Researcher: What is the target, and where does the binder sit?

Modeller: It is a RelE/StbE family addiction module toxin from Bacillota. The binder, an antibody Fv, covers a largely helical surface and a neighbouring strand. All structures and binding effects here are computed predictions, not laboratory measurements.

Researcher: The target sequence is: MAKYQVVFASSFEKEFSRLDNGVQKQILKWIGKHLVNVDFPTAPGKTLKGDLRDYVRFRVGDYRIISLVDENLFVITNIHVGHQRDSYK

The starting heavy and light chains, each numbered sequentially, are: VH: QVQLVQSGAEVKKPGASVKVSCKASGYTFTFELLHWVRQAPGQGLEWMGYILLNSRVTKYNEKFKGKATMTSDTSASTAYMELSSLRSDDTAVYYCARVGLFDLALAYWGQGTTVTVSS VL: DIVMTQSPSTLSASVGDRVTITCKASQSISDSLAWYQQKPGKAPKLLISDATSLESGVPSRFSGSGSGTEFTLTISSLQPDDFATYFCQQDYSLPYTFGQGTKLEIK

Predicted starting complex, target first:
Amino acid sequence: MAKYQVVFASSFEKEFSRLDNGVQKQILKWIGKHLVNVDFPTAPGKTLKGDLRDYVRFRVGDYRIISLVDENLFVITNIHVGHQRDSYK
Amino acid sequence: QVQLVQSGAEVKKPGASVKVSCKASGYTFTFELLHWVRQAPGQGLEWMGYILLNSRVTKYNEKFKGKATMTSDTSASTAYMELSSLRSDDTAVYYCARVGLFDLALAYWGQGTTVTVSS
Amino acid sequence: DIVMTQSPSTLSASVGDRVTITCKASQSISDSLAWYQQKPGKAPKLLISDATSLESGVPSRFSGSGSGTEFTLTISSLQPDDFATYFCQQDYSLPYTFGQGTKLEIK
């Protein structure tokens, strides 16, 4: 089985840099445990639909990690809040 | 294995500038969060800031804003830090350091670059 | 800025001794504390992350404990190679800050 190489998009870096350190650690630990050096990194995720069908979404606490599979690359592209933070306003 | 190799020692006069480089190699994984830390002679460690090498997003310790400028050349896997308007109290060893795979701790360190500012 | 205060500043001990170095934070940092060892003329070396997690390749005689505001690094049986200066560092919030260091001198 060929392993995917995990890489990080510039958009992920920008979003990551805005998170507090506790969330940053939570996300990195999850990525390292579930996505790095594993045979099937998409298995715990959900494939998106339509124009986004090449994307896979993962849940990490209150956050969602968006990734793209491109041949032998597993590109981590974005971090989204899984719940509307503005719901209390 | 991850290696961080820094540019050589520099001797400068007050008022000059210096640019320290940090070349990274041996990656097992491409997340490039790189820090700069200084250590004045006989003193402790002081965090200067970090740069995300791909996006060039920077975070500075407020103490060093205006003194230090961090940049990167992703095609060369190299980070740079420029110190401007050097004073004698800028004399220090300057380290680059990189986080590991699973935390924000500084798992990999360059060998350090000694910058000496004297008249 | 979160102030990290180490004690003692200098510690003299003999080979085989159990030694403890303390690091106090000016506010709670949860477990967001790292310990580094630095020998003269060398870059710091990461020993422990997240207060208790031993870095790969670090001897098991090193251990860390604590959470919140008070943390300890323990060397269970001091070896000659352990002569160094030790620093704690919080990575809870920016700016990251280090303790002033503890110089461990072997008698």

Could you tell me whether heavy Y50F is likely to hurt the interaction?

Modeller: Yes, it likely does. This CDR-H2 tyrosine only grazes target S17 and Q24, yet without its hydroxyl no reliable pose emerges. Those faint contacts don't explain the loss. The starting design remains the baseline, the best so far, on which each variant is built.

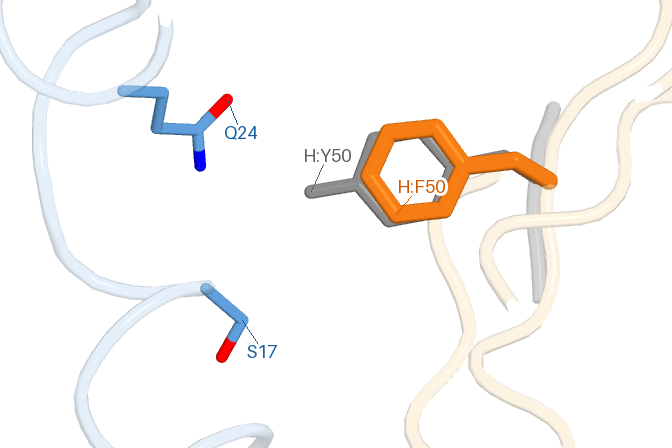
Heavy Y50F near target S17 and Q24, with the old side chain gray, the new one orange and target residues blue. Throughout, dashed lines are the polar contacts of just the one model drawn; the description keeps to bonds found in a majority of the models.

Researcher: Rate heavy T30G with heavy L52F as positive, negative or null for affinity.

Modeller: Positive, most likely, and both enter the baseline. Heavy L52 rests against target E13, while phenylalanine also reaches F16 and S17. Heavy position 30, in CDR-H1, only skims the target strand before and after. Heavy N54 loses a backbone hydrogen bond to target E13, and light Y96 its packing against target N21. The ring's wider reach may outweigh that, but neither replacement can be credited alone.

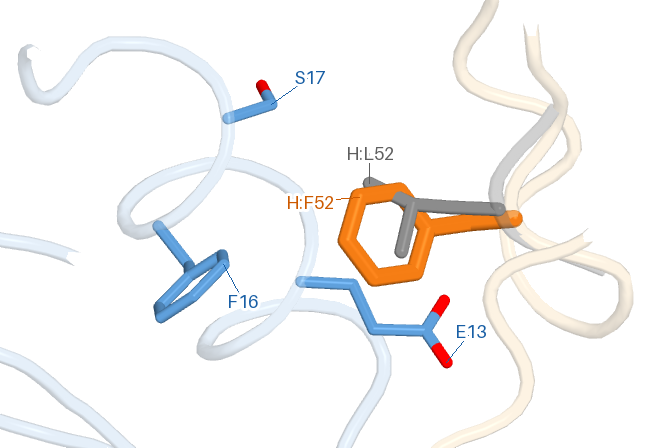
Heavy L52F beside target E13, F16 and S17.

Researcher: Is binding increased, decreased or unchanged by heavy F52N?

Modeller: Decreased, and sharply, in the prediction. Phenylalanine lies across target E13, F16 and S17, whereas the asparagine variant cannot be placed with confidence. A small polar amide probably cannot replace that broad nonpolar surface.

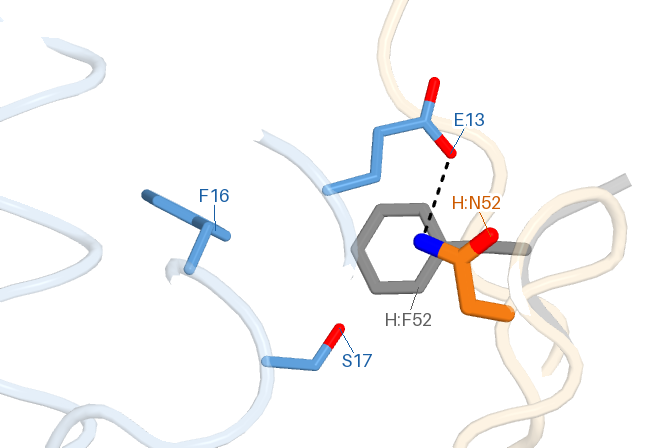
Heavy F52N beside target E13, F16 and S17.

Researcher: Does heavy S55L weaken or strengthen the association?

Modeller: It is predicted to weaken it greatly. This CDR-H2 serine nestles against target S10, E13 and K14, with side-chain and backbone hydrogen bonds to E13. Leucine adds bulk and lacks the hydroxyl, which may be why its pose is uncertain.

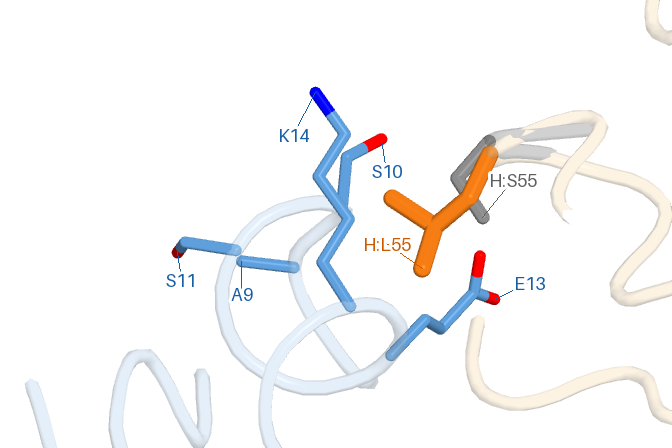
Heavy S55L, laid onto the earlier design's pose, near target A9, S10, S11, E13 and K14.

Researcher: I'm worried heavy F52K with heavy N54K might wreck binding. Should I be?

Modeller: Yes, binding is predicted to worsen severely. The pair removes the ring on the target helix and the asparagine that hydrogen-bonds to target E13. Lysines might seem suited to that glutamate, but no dependable pose results, and the blame cannot be divided.

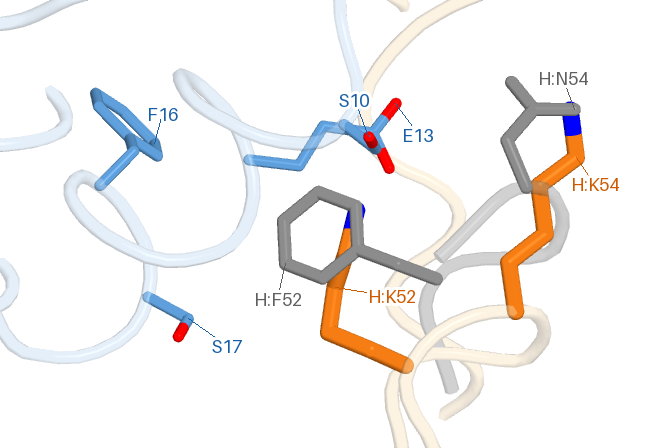
Heavy F52K and N54K near target S10, E13, F16 and S17.

Researcher: Is heavy F31W with heavy S55H worse at binding than the baseline?

Modeller: Yes, far worse, as modelled. Heavy F31, in CDR-H1, sits on a hydrophobic patch of target F8, F12, F16 and L28, while heavy S55 bonds to target E13. With both enlarged, the placement becomes unreliable. Crowding at either position could be responsible.

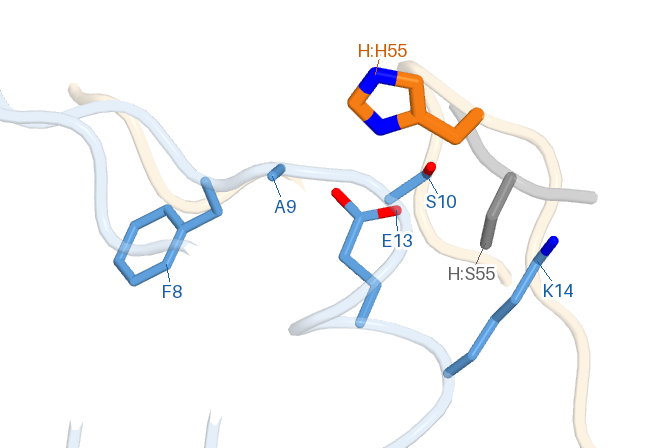
Heavy S55H near target F8, A9, S10, E13 and K14.

Researcher: Is heavy V57H likely to hurt the interaction?

Modeller: Yes, it likely hurts. This CDR-H2 valine leans on target K14. Histidine instead hydrogen-bonds to target S17, and heavy S55 also loses its K14 contact. The new bond apparently doesn't repay the lost packing.

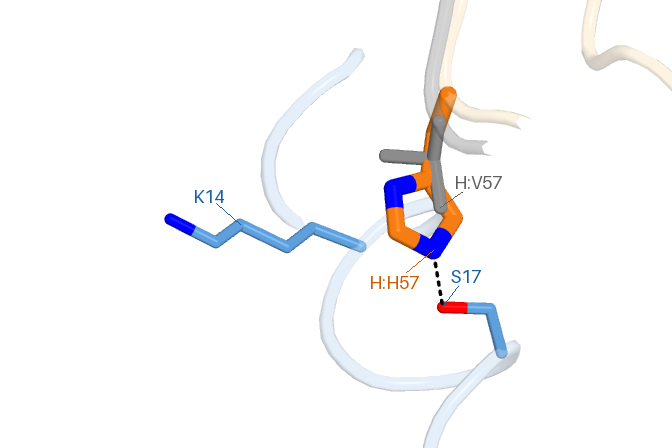
Heavy V57H beside target K14 and S17.

Researcher: How would you rate light S93T for affinity?

Modeller: Null, most likely. Serine and threonine at this CDR-L3 position both just brush target N21, so the extra methyl seems to add nothing. The baseline keeps serine.

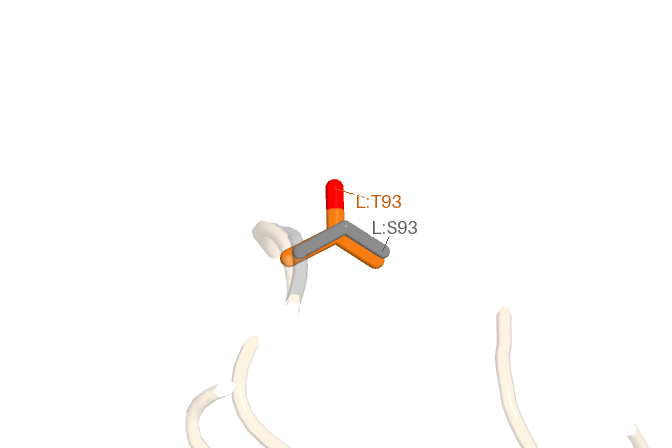
Light S93T, with no target residue close enough to be drawn.

Researcher: Classify the effect of light Y96V on binding.

Modeller: A large predicted decrease. This CDR-L3 tyrosine hydrogen-bonds to target N21, while valine, shorter and without a hydroxyl, holds no lasting contact. Elsewhere, heavy L101 loses its packing against target V36, and heavy T28 gains a backbone hydrogen bond to target Q5, apparently too little to compensate.

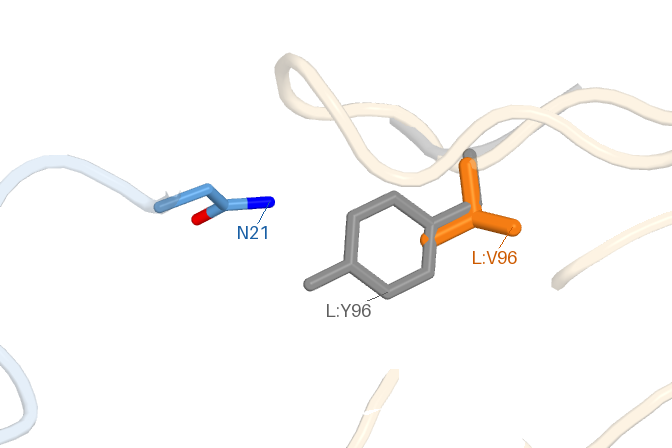
Light Y96V near target N21.

Researcher: Does heavy F31W alone weaken or strengthen the association?

Modeller: It weakens it in the prediction. Tryptophan fails to settle on phenylalanine's hydrophobic patch, perhaps being too large. Heavy N54 loses its bond to target E13 and heavy S55 its packing against target K14, although heavy K59 gains contact with target S17. The earlier pair fares worse still, suggesting heavy S55H adds harm.

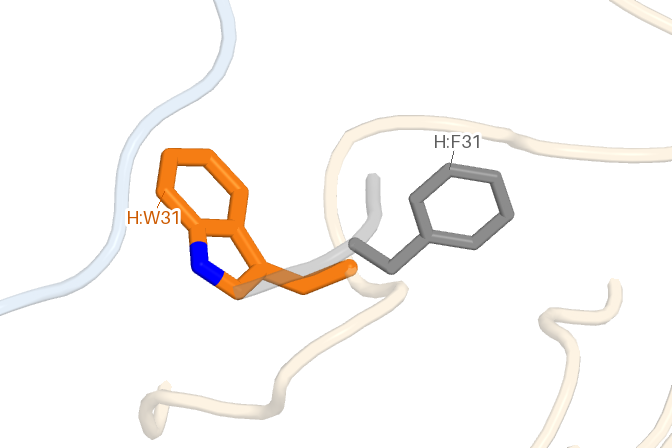
Heavy F31W, with the old binder laid onto the new pose and no target residue close enough to be drawn.

Researcher: Should I worry about heavy F31S?

Modeller: Yes, binding is predicted to worsen. Serine keeps none of the ring's contacts with target F8, F12, F16 and L28. It is probably too small and polar for that greasy surface.

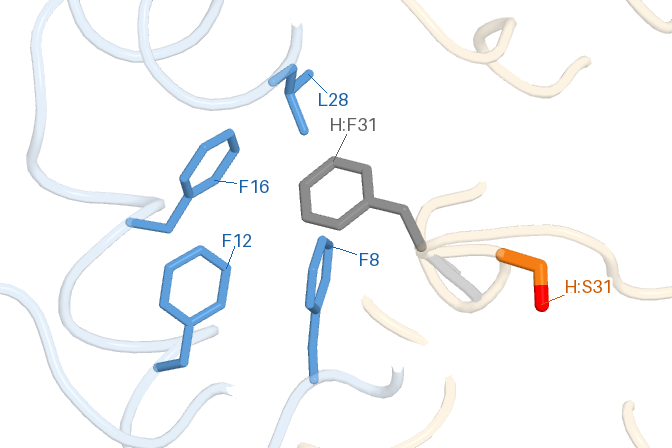
Heavy F31S near target F8, F12, F16 and L28.

Researcher: Is heavy S55N worse at binding than the baseline?

Modeller: Yes, it is expected to be much worse. Serine's close fit against target S10, E13 and K14 gives way to an uncertain pose. Asparagine can hydrogen-bond but fares badly like leucine, suggesting that small size matters here.

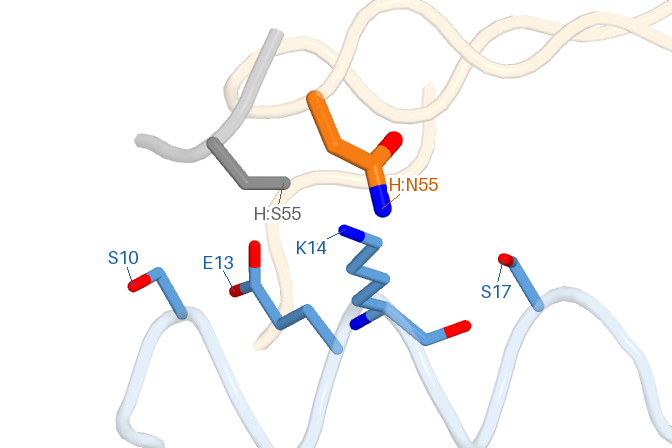
Heavy S55N near target S10, E13, K14 and S17.

Researcher: Could you say whether heavy F29Q is likely to hurt the interaction?

Modeller: No, it is predicted to help, and it joins the baseline. By now this CDR-H1 phenylalanine hardly reaches target V6. Glutamine lies against target Q5 and V6 and hydrogen-bonds to the V6 backbone, so its amide plausibly suits an exposed strand. Heavy F31 gains contact with target E13, and heavy F102 replaces heavy L101 against target V36. Heavy F52 loses target F16, and heavy N54 its bond to E13.

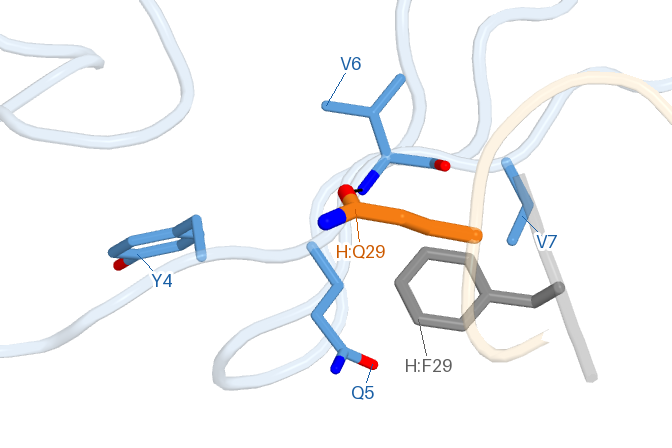
Heavy F29Q beside target Y4, Q5, V6 and V7.

Researcher: Rate heavy F31I as positive, negative or null for affinity.

Modeller: Positive, most likely, and it is carried forward. Isoleucine keeps target F8, F12, F16 and L28, giving up E13. Heavy F52 gains packing against target F16 and S17, and heavy N54 against S10, while heavy L104 loses target N21. A more compact hydrophobic side chain may fill the patch while letting CDR-H2 settle closer.

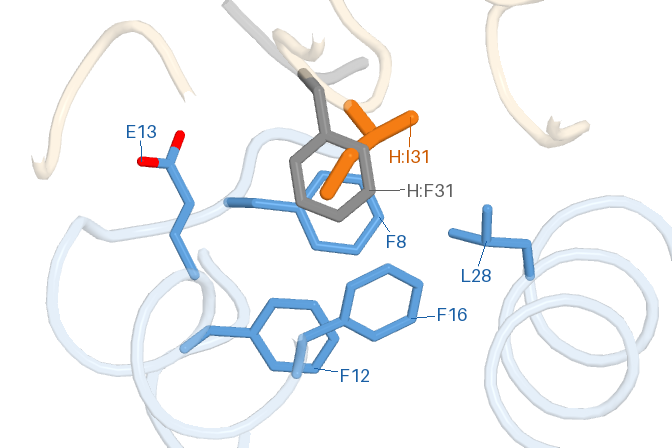
Heavy F31I beside target F8, F12, E13, F16 and L28.

Researcher: How would you classify binding with heavy I31V plus heavy V57Y?

Modeller: Decreased, as computed. Heavy V31 holds target F8 and L28 but loses F12 and F16, and heavy Y57 trades target K14 for S17, much as histidine does. Either the underfilled patch or that shift could be the cause.

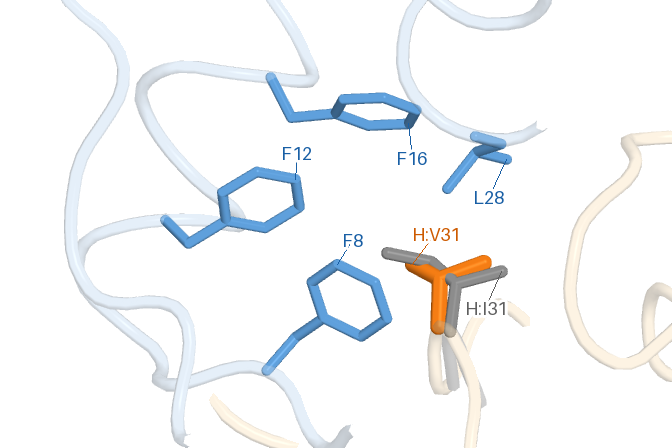
Heavy I31V near target F8, F12, F16 and L28.

Researcher: Does heavy F102L with light Y96R weaken or strengthen the association?

Modeller: It is predicted to weaken it. Heavy F102, in CDR-H3, spans target V6, F8, L28, I31, G32 and V36, whereas leucine retains only G32. Light R96 loses tyrosine's bond and packing with target N21, and heavy I31 slips off target F12. Both replacements shed contacts, so neither can be singled out.

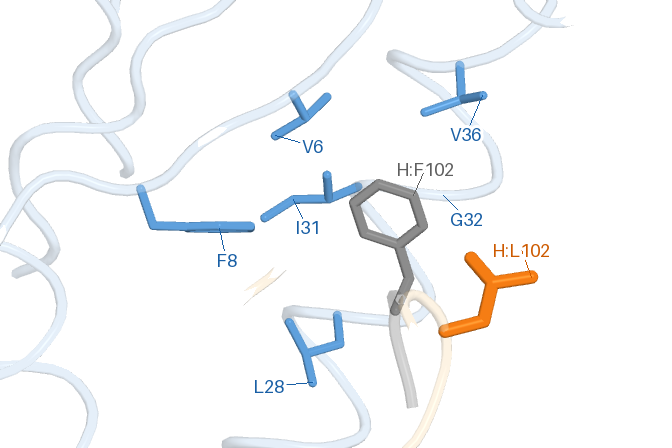
Heavy F102L near target V6, F8, L28, I31, G32 and V36.

Researcher: Should I be concerned about heavy F52K by itself?

Modeller: Yes, predicted binding falls steeply. The ring covering target E13, F16 and S17 is gone, and no trustworthy pose remains. As with asparagine, a polar end seems a poor substitute for hydrophobic packing, even beside a glutamate.

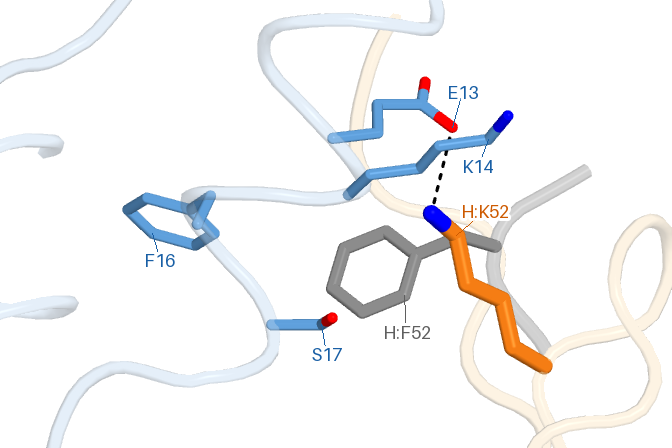
Heavy F52K near target E13, K14, F16 and S17.

Researcher: Is light S32D worse at binding than the baseline?

Modeller: No, it is predicted to be about equivalent, and serine stays. This CDR-L1 position exchanges a hydrogen bond with target K25 for a salt bridge. Light D50 and D91 already pair with that lysine, so more negative charge may add little.

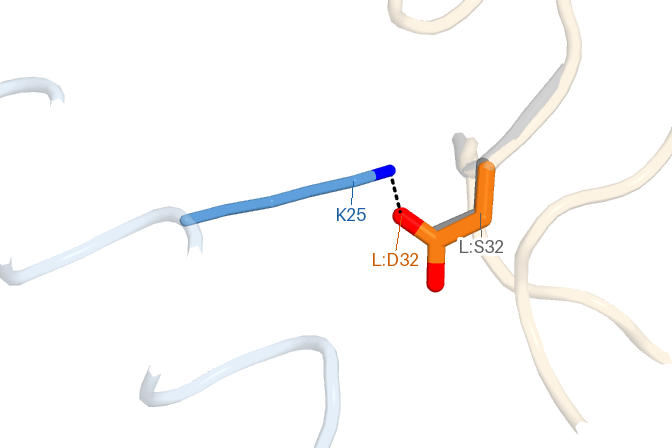
Light S32D beside target K25.

Researcher: Which design is best overall?

Modeller: The one carrying heavy F29Q, T30G, F31I and L52F. It is predicted to bind far better than the start, with a confidently modelled interface: VH: QVQLVQSGAEVKKPGASVKVSCKASGYTQGIELLHWVRQAPGQGLEWMGYIFLNSRVTKYNEKFKGKATMTSDTSASTAYMELSSLRSDDTAVYYCARVGLFDLALAYWGQGTTVTVSS VL: DIVMTQSPSTLSASVGDRVTITCKASQSISDSLAWYQQKPGKAPKLLISDATSLESGVPSRFSGSGSGTEFTLTISSLQPDDFATYFCQQDYSLPYTFGQGTKLEIK

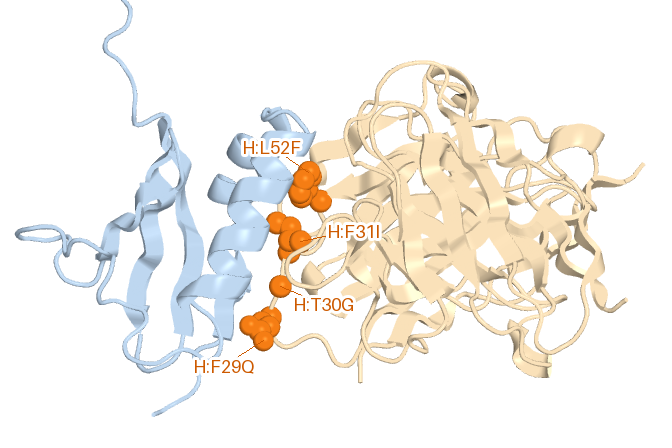
The whole final complex, with the target pale blue, the binder pale orange and side chains that differ from the start as orange spheres.

Researcher: What does this target want from a binder?

Modeller: The predictions favor well-fitted hydrophobic side chains: isoleucine at heavy 31 on target F8, F12, F16 and L28, phenylalanine at heavy 52 along the helix, and probably phenylalanine at heavy 102. At the strand they favor heavy Q29, which, like heavy G30, hydrogen-bonds to the target V6 backbone.

Around that core, they favor keeping small heavy S55 with N54 at target E13, heavy V57 against target K14, and light Y96 at target N21, along with heavy Y50. Light D50 and D91 supply negative charge for target K25, though no variant tests them.

They disfavor lysine or asparagine at heavy 52, larger residues at heavy 55, tryptophan or serine at heavy 31, and trading target K14 packing for S17 contact at heavy 57.